Interviewer: The target is a phosphate ABC transporter substrate-binding protein from Methylovulum: MMFTRTALFCLTALALIPAHADEIWLVTGLDTPFKTLSHKTLENIFLRKTLLNEDGSSWIPLNLNPEHPVRQAFSEALFHRRAEALEPYWNEQYFHGLTPPYVVASEEAMLRFVSGTRGAIGYVLPCHSDARVQVVFKLPVRDDLKGQCGK

The starting design is a 70-residue minibinder: SEEGFLAQLAKFLEVVRYYKSLKARGDEEDEVPVDALRKNLRWHKAMLEEYARKHGLEEKYAEKFALFND

Folding the sequences together gives this model.
């Protein structure tokens, strides 16, 4: 006679990290026209290789300061480079007539700028987005940016 | 190149005039924020000054560079 003992297997709870699908949202003002934007189109907008929207208006890309963690995550996700690695590109392009994206001080400044300027495109964390803007692309990021949502 | 430098110097001076007009009017809400424009002008000026330093042109353009010091 064999004693059947059910071995209690530890349920490895697959810890779905529910807020860990981190993203950075590319945003424009509500009046800025767009069609489907791709990752490549966004690269070209932020490198100033694509200067005009489809309606002939100017794209106006914005950045946070290079020291900002959201700026670093954005640069890594979009260009596979730290923000500093783009300085040689901008130094080269400057004497061909281009300047880098404007630098704004915060995600709130980003929202104010894009909401008030047709053709402006910027980025914020999802937790900071609000009704002043429309989301035109959701950029997956590798960084854990949860700590930035309380700022 | 010298052509690129002169073209960007002209753009810099144009943007300086626009920046000064915004400051004089106090008209900051409906335009590019004055702070963002100031940061852009600082970067712009730094690029032009480095070129001028490398090519012995600092004295020649010093008066133009002095039009923006914010």
């Amino acid at each position: 006679m064999m004693f059947t003992r059910t071995a209690l297997f530890c349920l490895t709870a697959l810890a779905l990290i529910p807020a860990h699908a981190d993203e950075i949202w590319l945003v424009t003002g509500l009046d800025t026209p767009f069609k489907t934007l791709s990752h490549k189109t966004l690269e070209n907008i932020f490198l100033r290789k694509t200067l005009l929207n489809e309606d002939g208006s100017s794209w106006i890309p914005l950045n946070l300061n290079p020291e900002h963690p959201v700026r670093q995550a954005f640069s890594e996700a979009l260009f596979h480079r730290r923000a500093e690695a783009l300085e040689p590109y901008w130094n080269e392009q400057y004497f061909h007539g281009l300047t880098p994206p404007y630098v704004v001080a915060s995600e709130e400044a980003m929202l104010r700028f894009v909401s008030g300027t047709r053709g402006a495109i910027g980025y914020v964390l999802p937790c900071h987005s609000d009704a002043r803007v429309q989301v035109v692309f959701k950029l997956p990021v590798r960084d854990d940016l949860k700590g930035q949502c309380g700022k | 190149s010298e052509e690129g430098f002169l073209a960007q110097l002209a753009k810099f001076l144009e943007v300086v005039r626009y920046y000064k007009s915004l400051k004089a009017r106090g008209d900051e809400e409906d335009e590019v924020p004055v702070d963002a424009l100031r940061k852009n002008l600082r970067w712009h000026k730094a690029m032009l000054e480095e070129y001028a330093r490398k090519h012995g042109l600092e004295e020649k353009y010093a008066e133009k560079f002095a039009l923006f010091n914010d």

How does it sit?

Designer: Every structure and outcome here is a computed prediction, not a measurement. The binder's second helix supplies most of the interface. Its W43, H44, M47 and L48 gather around target Y94, while P33 meets target F113, N40 meets Y102 and Y51 meets F95. From the first helix, F5 and Q8 reach target F95 and Y94, respectively.

Interviewer: What comes of Q to E at position 8 with H to I at position 44?

Designer: The variant is about level with the start, which stays the current lead. Binder Q8 hydrogen-bonds to the backbone of target Y94, whereas E8 forms a salt bridge with target R48 and hydrogen-bonds to T99. I44 loses the histidine's hold on Y94, and the binder adopts a different pose.

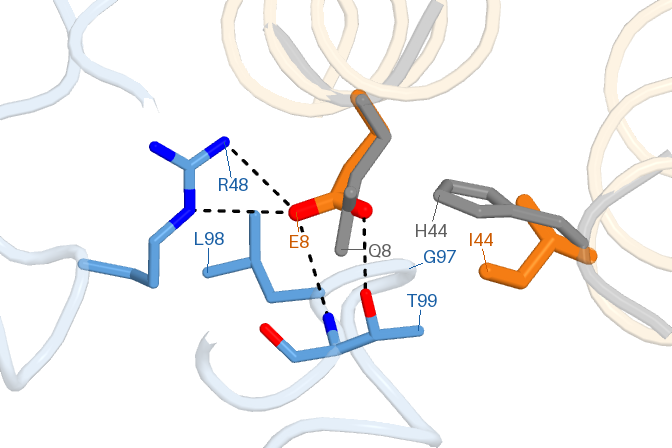
Q to E at position 8 and H to I at position 44, old binder overlaid on the new pose, with old side chains gray, new ones orange and target R48, G97, L98 and T99 blue. Dashes in these pictures mark polar contacts in a single prediction; a bond that most other predictions lack is treated as absent in the text.

Interviewer: And V to I at position 32 with H to M at position 44?

Designer: That is far inferior by the score, with no reliable placement. Binder V32 only grazes target Y102 and F113, while H44 hydrogen-bonds to Y94. Losing that polar side chain may matter, but the mutations aren't separated.

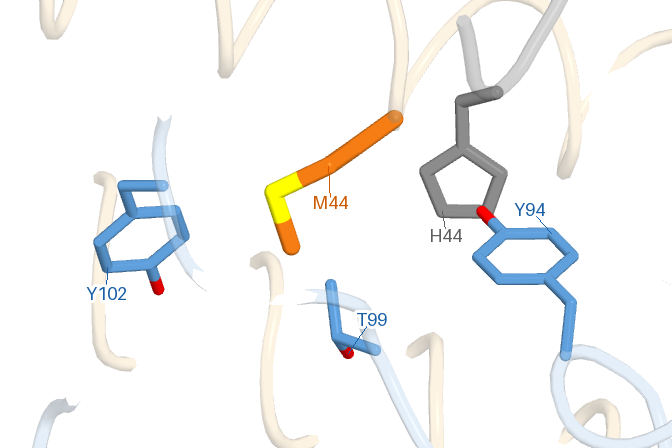
H to M at position 44, with target Y94, T99 and Y102.

Interviewer: What about M to N at position 47?

Designer: By the score it is far inferior. The methionine lies against target N91 and Y94, and the shorter, polar asparagine leaves the pose uncertain, perhaps because this design depends on that packing.

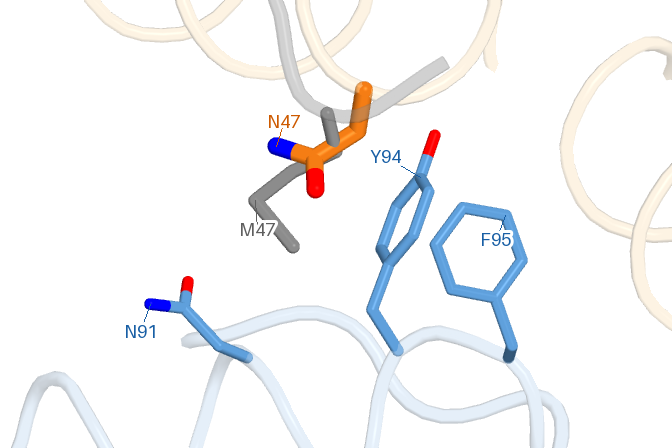
M to N at position 47, with target N91, Y94 and F95.

Interviewer: How about L to V at position 48 plus Y to E at position 51?

Designer: The pair is far inferior and has no dependable pose. Binder L48 and Y51 cover target Y94 and F95. A smaller side chain and a charged one probably suit those aromatic rings poorly, though either could be responsible.

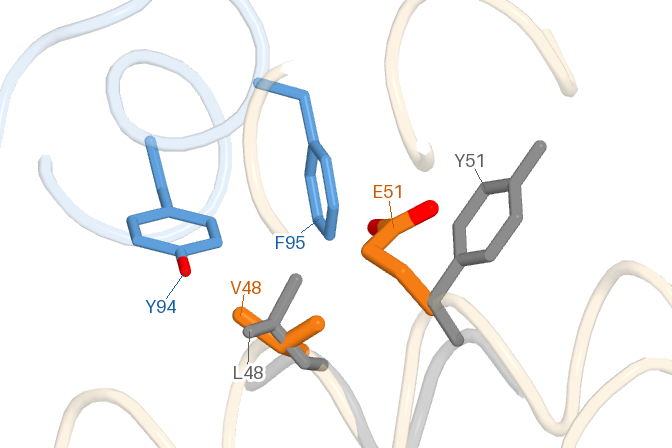
L to V at position 48 and Y to E at position 51, overlaid on the earlier pose, with target Y94 and F95.

Interviewer: Take Q to W at position 8 with W to M at position 43.

Designer: This variant scores as far inferior, and its placement is unclear. It removes both the glutamine that bonds to the target backbone and the broad ring resting against target W90, Y94 and P100. Either loss could hurt.

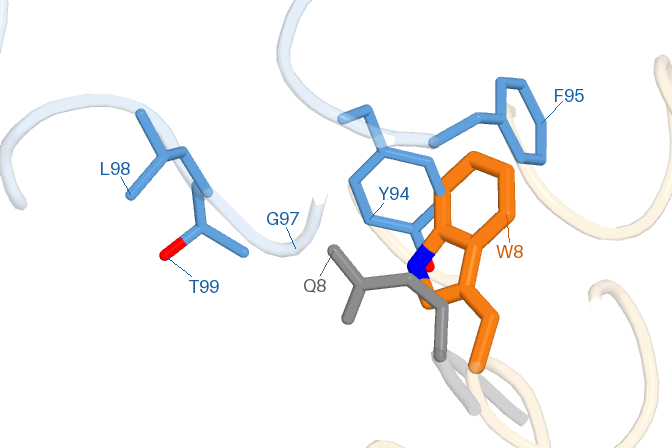
Q to W at position 8, overlaid on the earlier pose, with target Y94, F95 and G97.

Interviewer: What does A to G at position 36 do?

Designer: It makes the design far inferior by the score, with no convincing pose. The alanine only brushes target Y102, V103, V104 and F113, so contacts explain little. Glycine's flexibility may destabilize the helix.

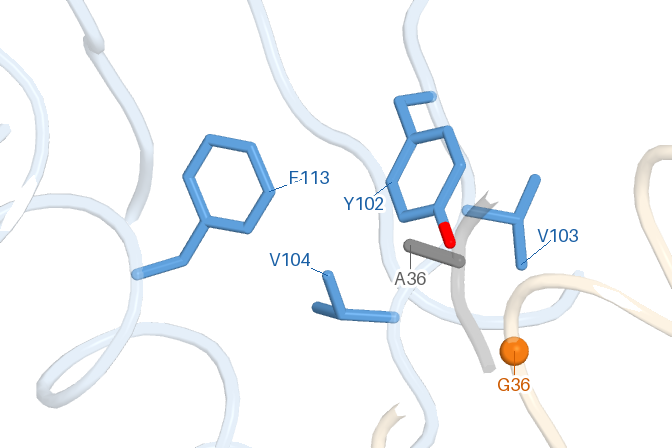
A to G at position 36, with target Y102, V103, V104 and F113.

Interviewer: And V to A at position 32 with Y to L at position 51?

Designer: The result is far inferior, and the pose is unresolved. Both side chains shrink, plausibly weakening a light touch on target Y102 and F113 and the aromatic packing against F95. Their shares are unknown.

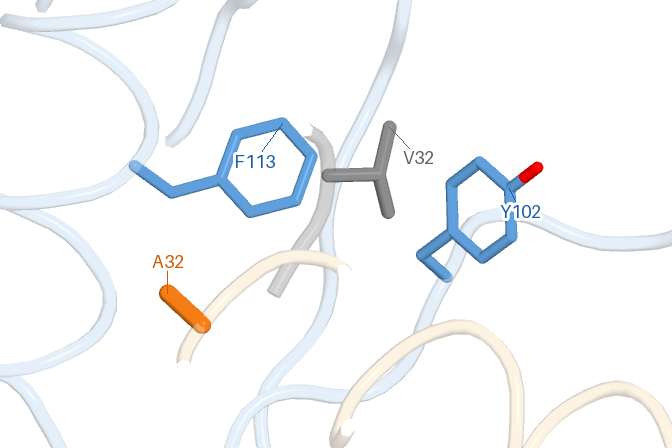
V to A at position 32, overlaid on the earlier pose, with target Y102 and F113.

Interviewer: How does Q to R at position 8 fare with N to T at position 40?

Designer: It is inferior by the score, with no trustworthy placement. Arginine may not reproduce the glutamine's fit at target Y94 and G97, or branched threonine may fit less well than asparagine against Y102.

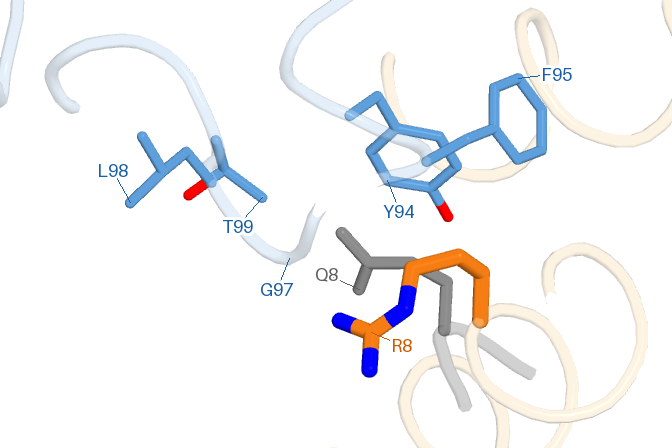
Q to R at position 8, with target Y94, G97 and T99.

Interviewer: What about F to W at position 5?

Designer: The score puts it far below the current lead. The phenylalanine rests on target F95, and with tryptophan the pose becomes doubtful. The larger ring may simply not fit.

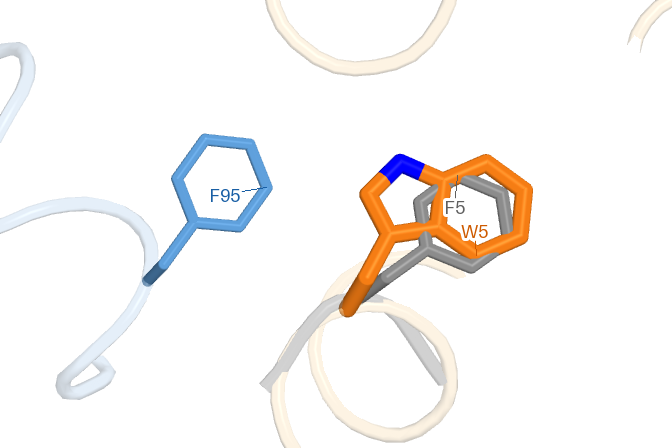
F to W at position 5, overlaid on the earlier pose, with target F95.

Interviewer: And N to V at position 40?

Designer: That variant is far inferior and lacks a settled pose. Binder N40 lies against target Y102. Valine, like threonine, branches close to the backbone, which may suit neither this contact nor the helix.

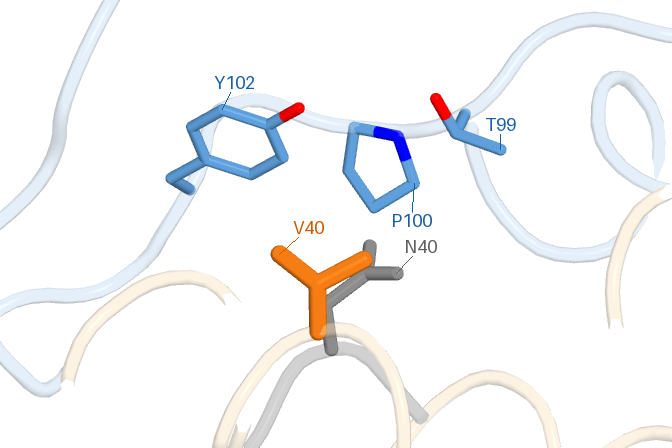
N to V at position 40, with target T99, P100 and Y102.

Interviewer: What follows from Q to Y at position 8 with L to D at position 48?

Designer: A far inferior score, and no clear placement. Tyrosine may disrupt the glutamine's bond to the backbone of target Y94, while aspartate puts a charge where leucine covers that same residue. Neither effect is isolated.

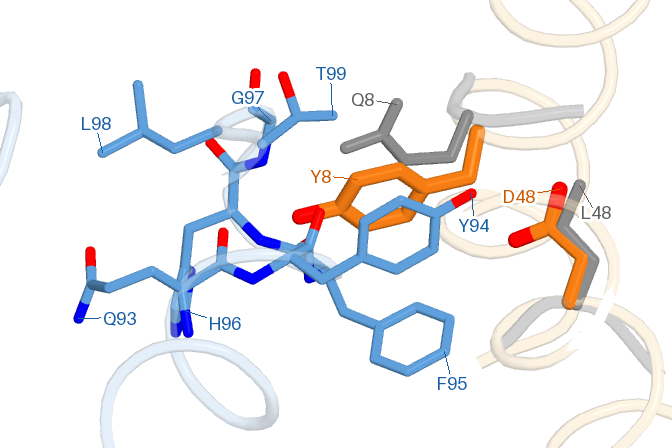
Q to Y at position 8 and L to D at position 48, overlaid on the earlier pose, with target Q93 through T99.

Interviewer: How about H to I at position 44 alone?

Designer: It is far inferior by the score, and the pose is uncertain. Isoleucine's side chain cannot hydrogen-bond to target Y94 as histidine's can. Its level result alongside E8 therefore seems to depend on the alternative pose found with glutamate.

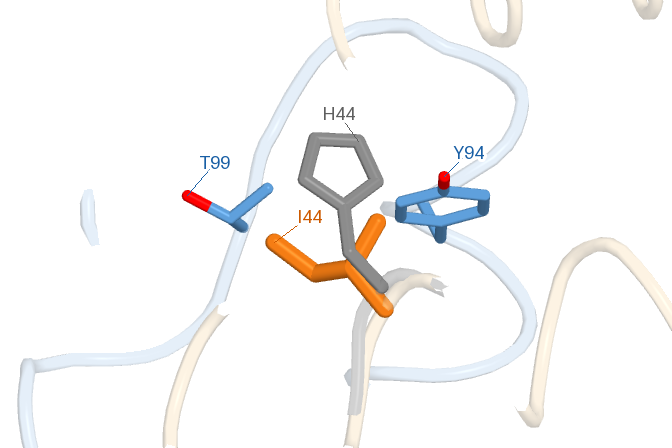
H to I at position 44, overlaid on the earlier pose, with target Y94 and T99.

Interviewer: What does Y to R at position 18 do?

Designer: It is far superior by the score and becomes the current lead. Neither residue at this first-helix position makes steady contact with the target. Elsewhere, binder V32 gains packing against target A109 and R112, and binder A36 against F113. The effect looks indirect, perhaps through how the helices settle, but the contacts don't reveal the cause.

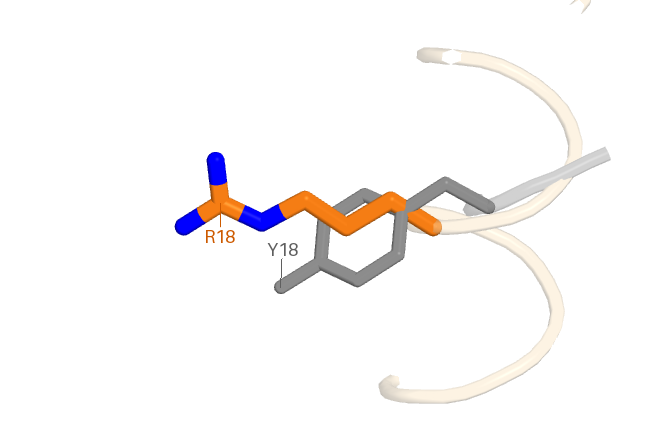
Y to R at position 18, with no target residue near enough to draw.

Interviewer: With R18 carried forward, what about P to M at position 33 and H to Q at position 44?

Designer: The pair is superior by the score, and both join the current lead. P33 only skims target F113 in the R18 design, whereas M33 packs against it. Q44 keeps a hydrogen bond to target Y94 and also contacts T99. Binder M47 gains target F95, while binder K11 loses a hydrogen bond to the backbone of G97. Methionine plausibly offers more hydrophobic surface, and glutamine preserves polarity, but neither earns the credit alone.

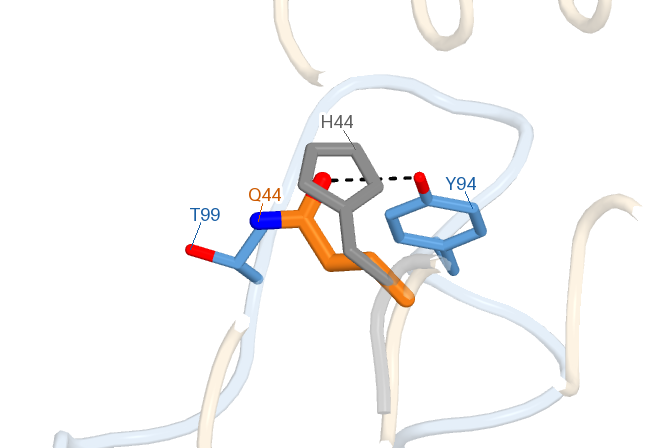
H to Q at position 44, with target Y94 and T99.

Interviewer: And M to N at position 47 on this background?

Designer: The score is essentially unchanged, so methionine stays. Asparagine keeps target Y94 but gives up N91 and F95, and binder A36 loses its packing on F113. The same mutation is very costly in the starting design, suggesting that the interface now depends less on this position.

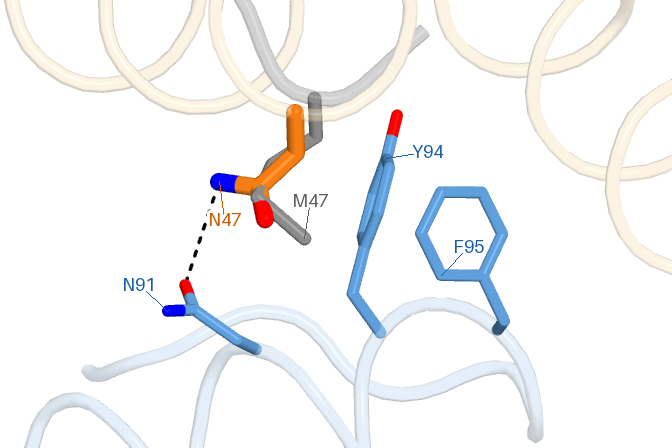
M to N at position 47, with target N91, Y94 and F95.

Interviewer: What about R to A at position 25?

Designer: It roughly ties with the current lead and isn't kept. Neither side chain steadily touches the target, which fits the neutral result.

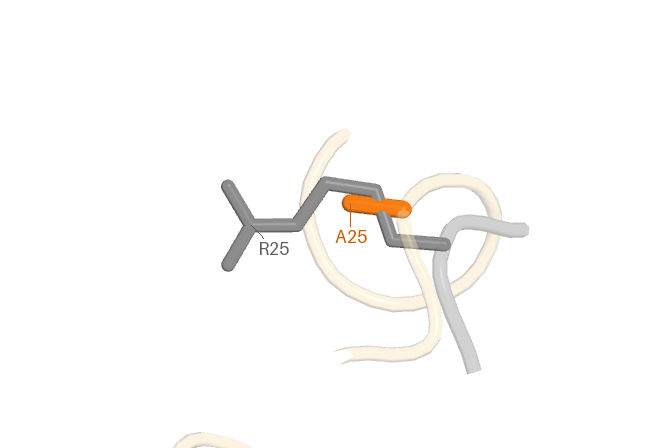
R to A at position 25, with no target residue near enough to draw.

Interviewer: And G to A at position 4?

Designer: It is neither superior nor inferior by the score, so glycine remains. Both residues just graze target F95. Binder Q8 gains packing on that ring as M47 loses it, possibly an even trade.

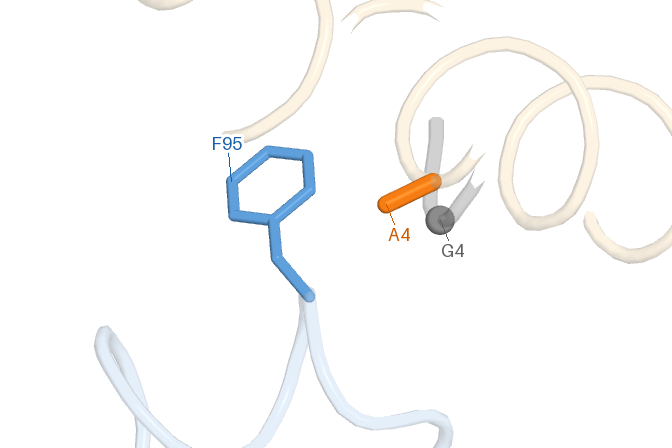
G to A at position 4, with target F95.

Interviewer: Which design is best overall?

Designer: The one with Y to R at position 18, P to M at position 33 and H to Q at position 44. It is far superior to the start by the score, and its interface is confidently predicted: SEEGFLAQLAKFLEVVRRYKSLKARGDEEDEVMVDALRKNLRWQKAMLEEYARKHGLEEKYAEKFALFND

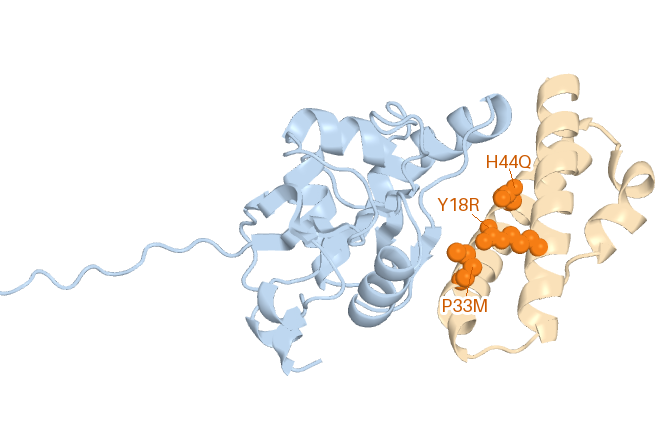
The final complex, target pale blue and binder pale orange, with side chains that differ from the start as orange spheres.

Interviewer: What does this target want from a binder?

Designer: The predictions favor a helix spanning two largely hydrophobic patches. At the first, binder W43, M47, L48 and Y51 supply aromatic and large nonpolar side chains around target W90, Y94 and F95, while binder Q8 and Q44 hydrogen-bond to Y94. At the second, nonpolar V32, M33 and A36 on the binder cover target F113, with binder L37 and N40 against Y102 and binder K39 against V103. Arginine is favored at position 18, although it has no steady target contact.

The predictions disfavor glycine at binder position 36, tryptophan at 5, valine at 40 and, in this pose, a nonpolar side chain at 44. Shrinking or charging the packing residues also looks risky, though that evidence comes mostly from paired mutations. All these penalties arise on the starting design, and position 47 shows that tolerance can change as the rest of the binder does.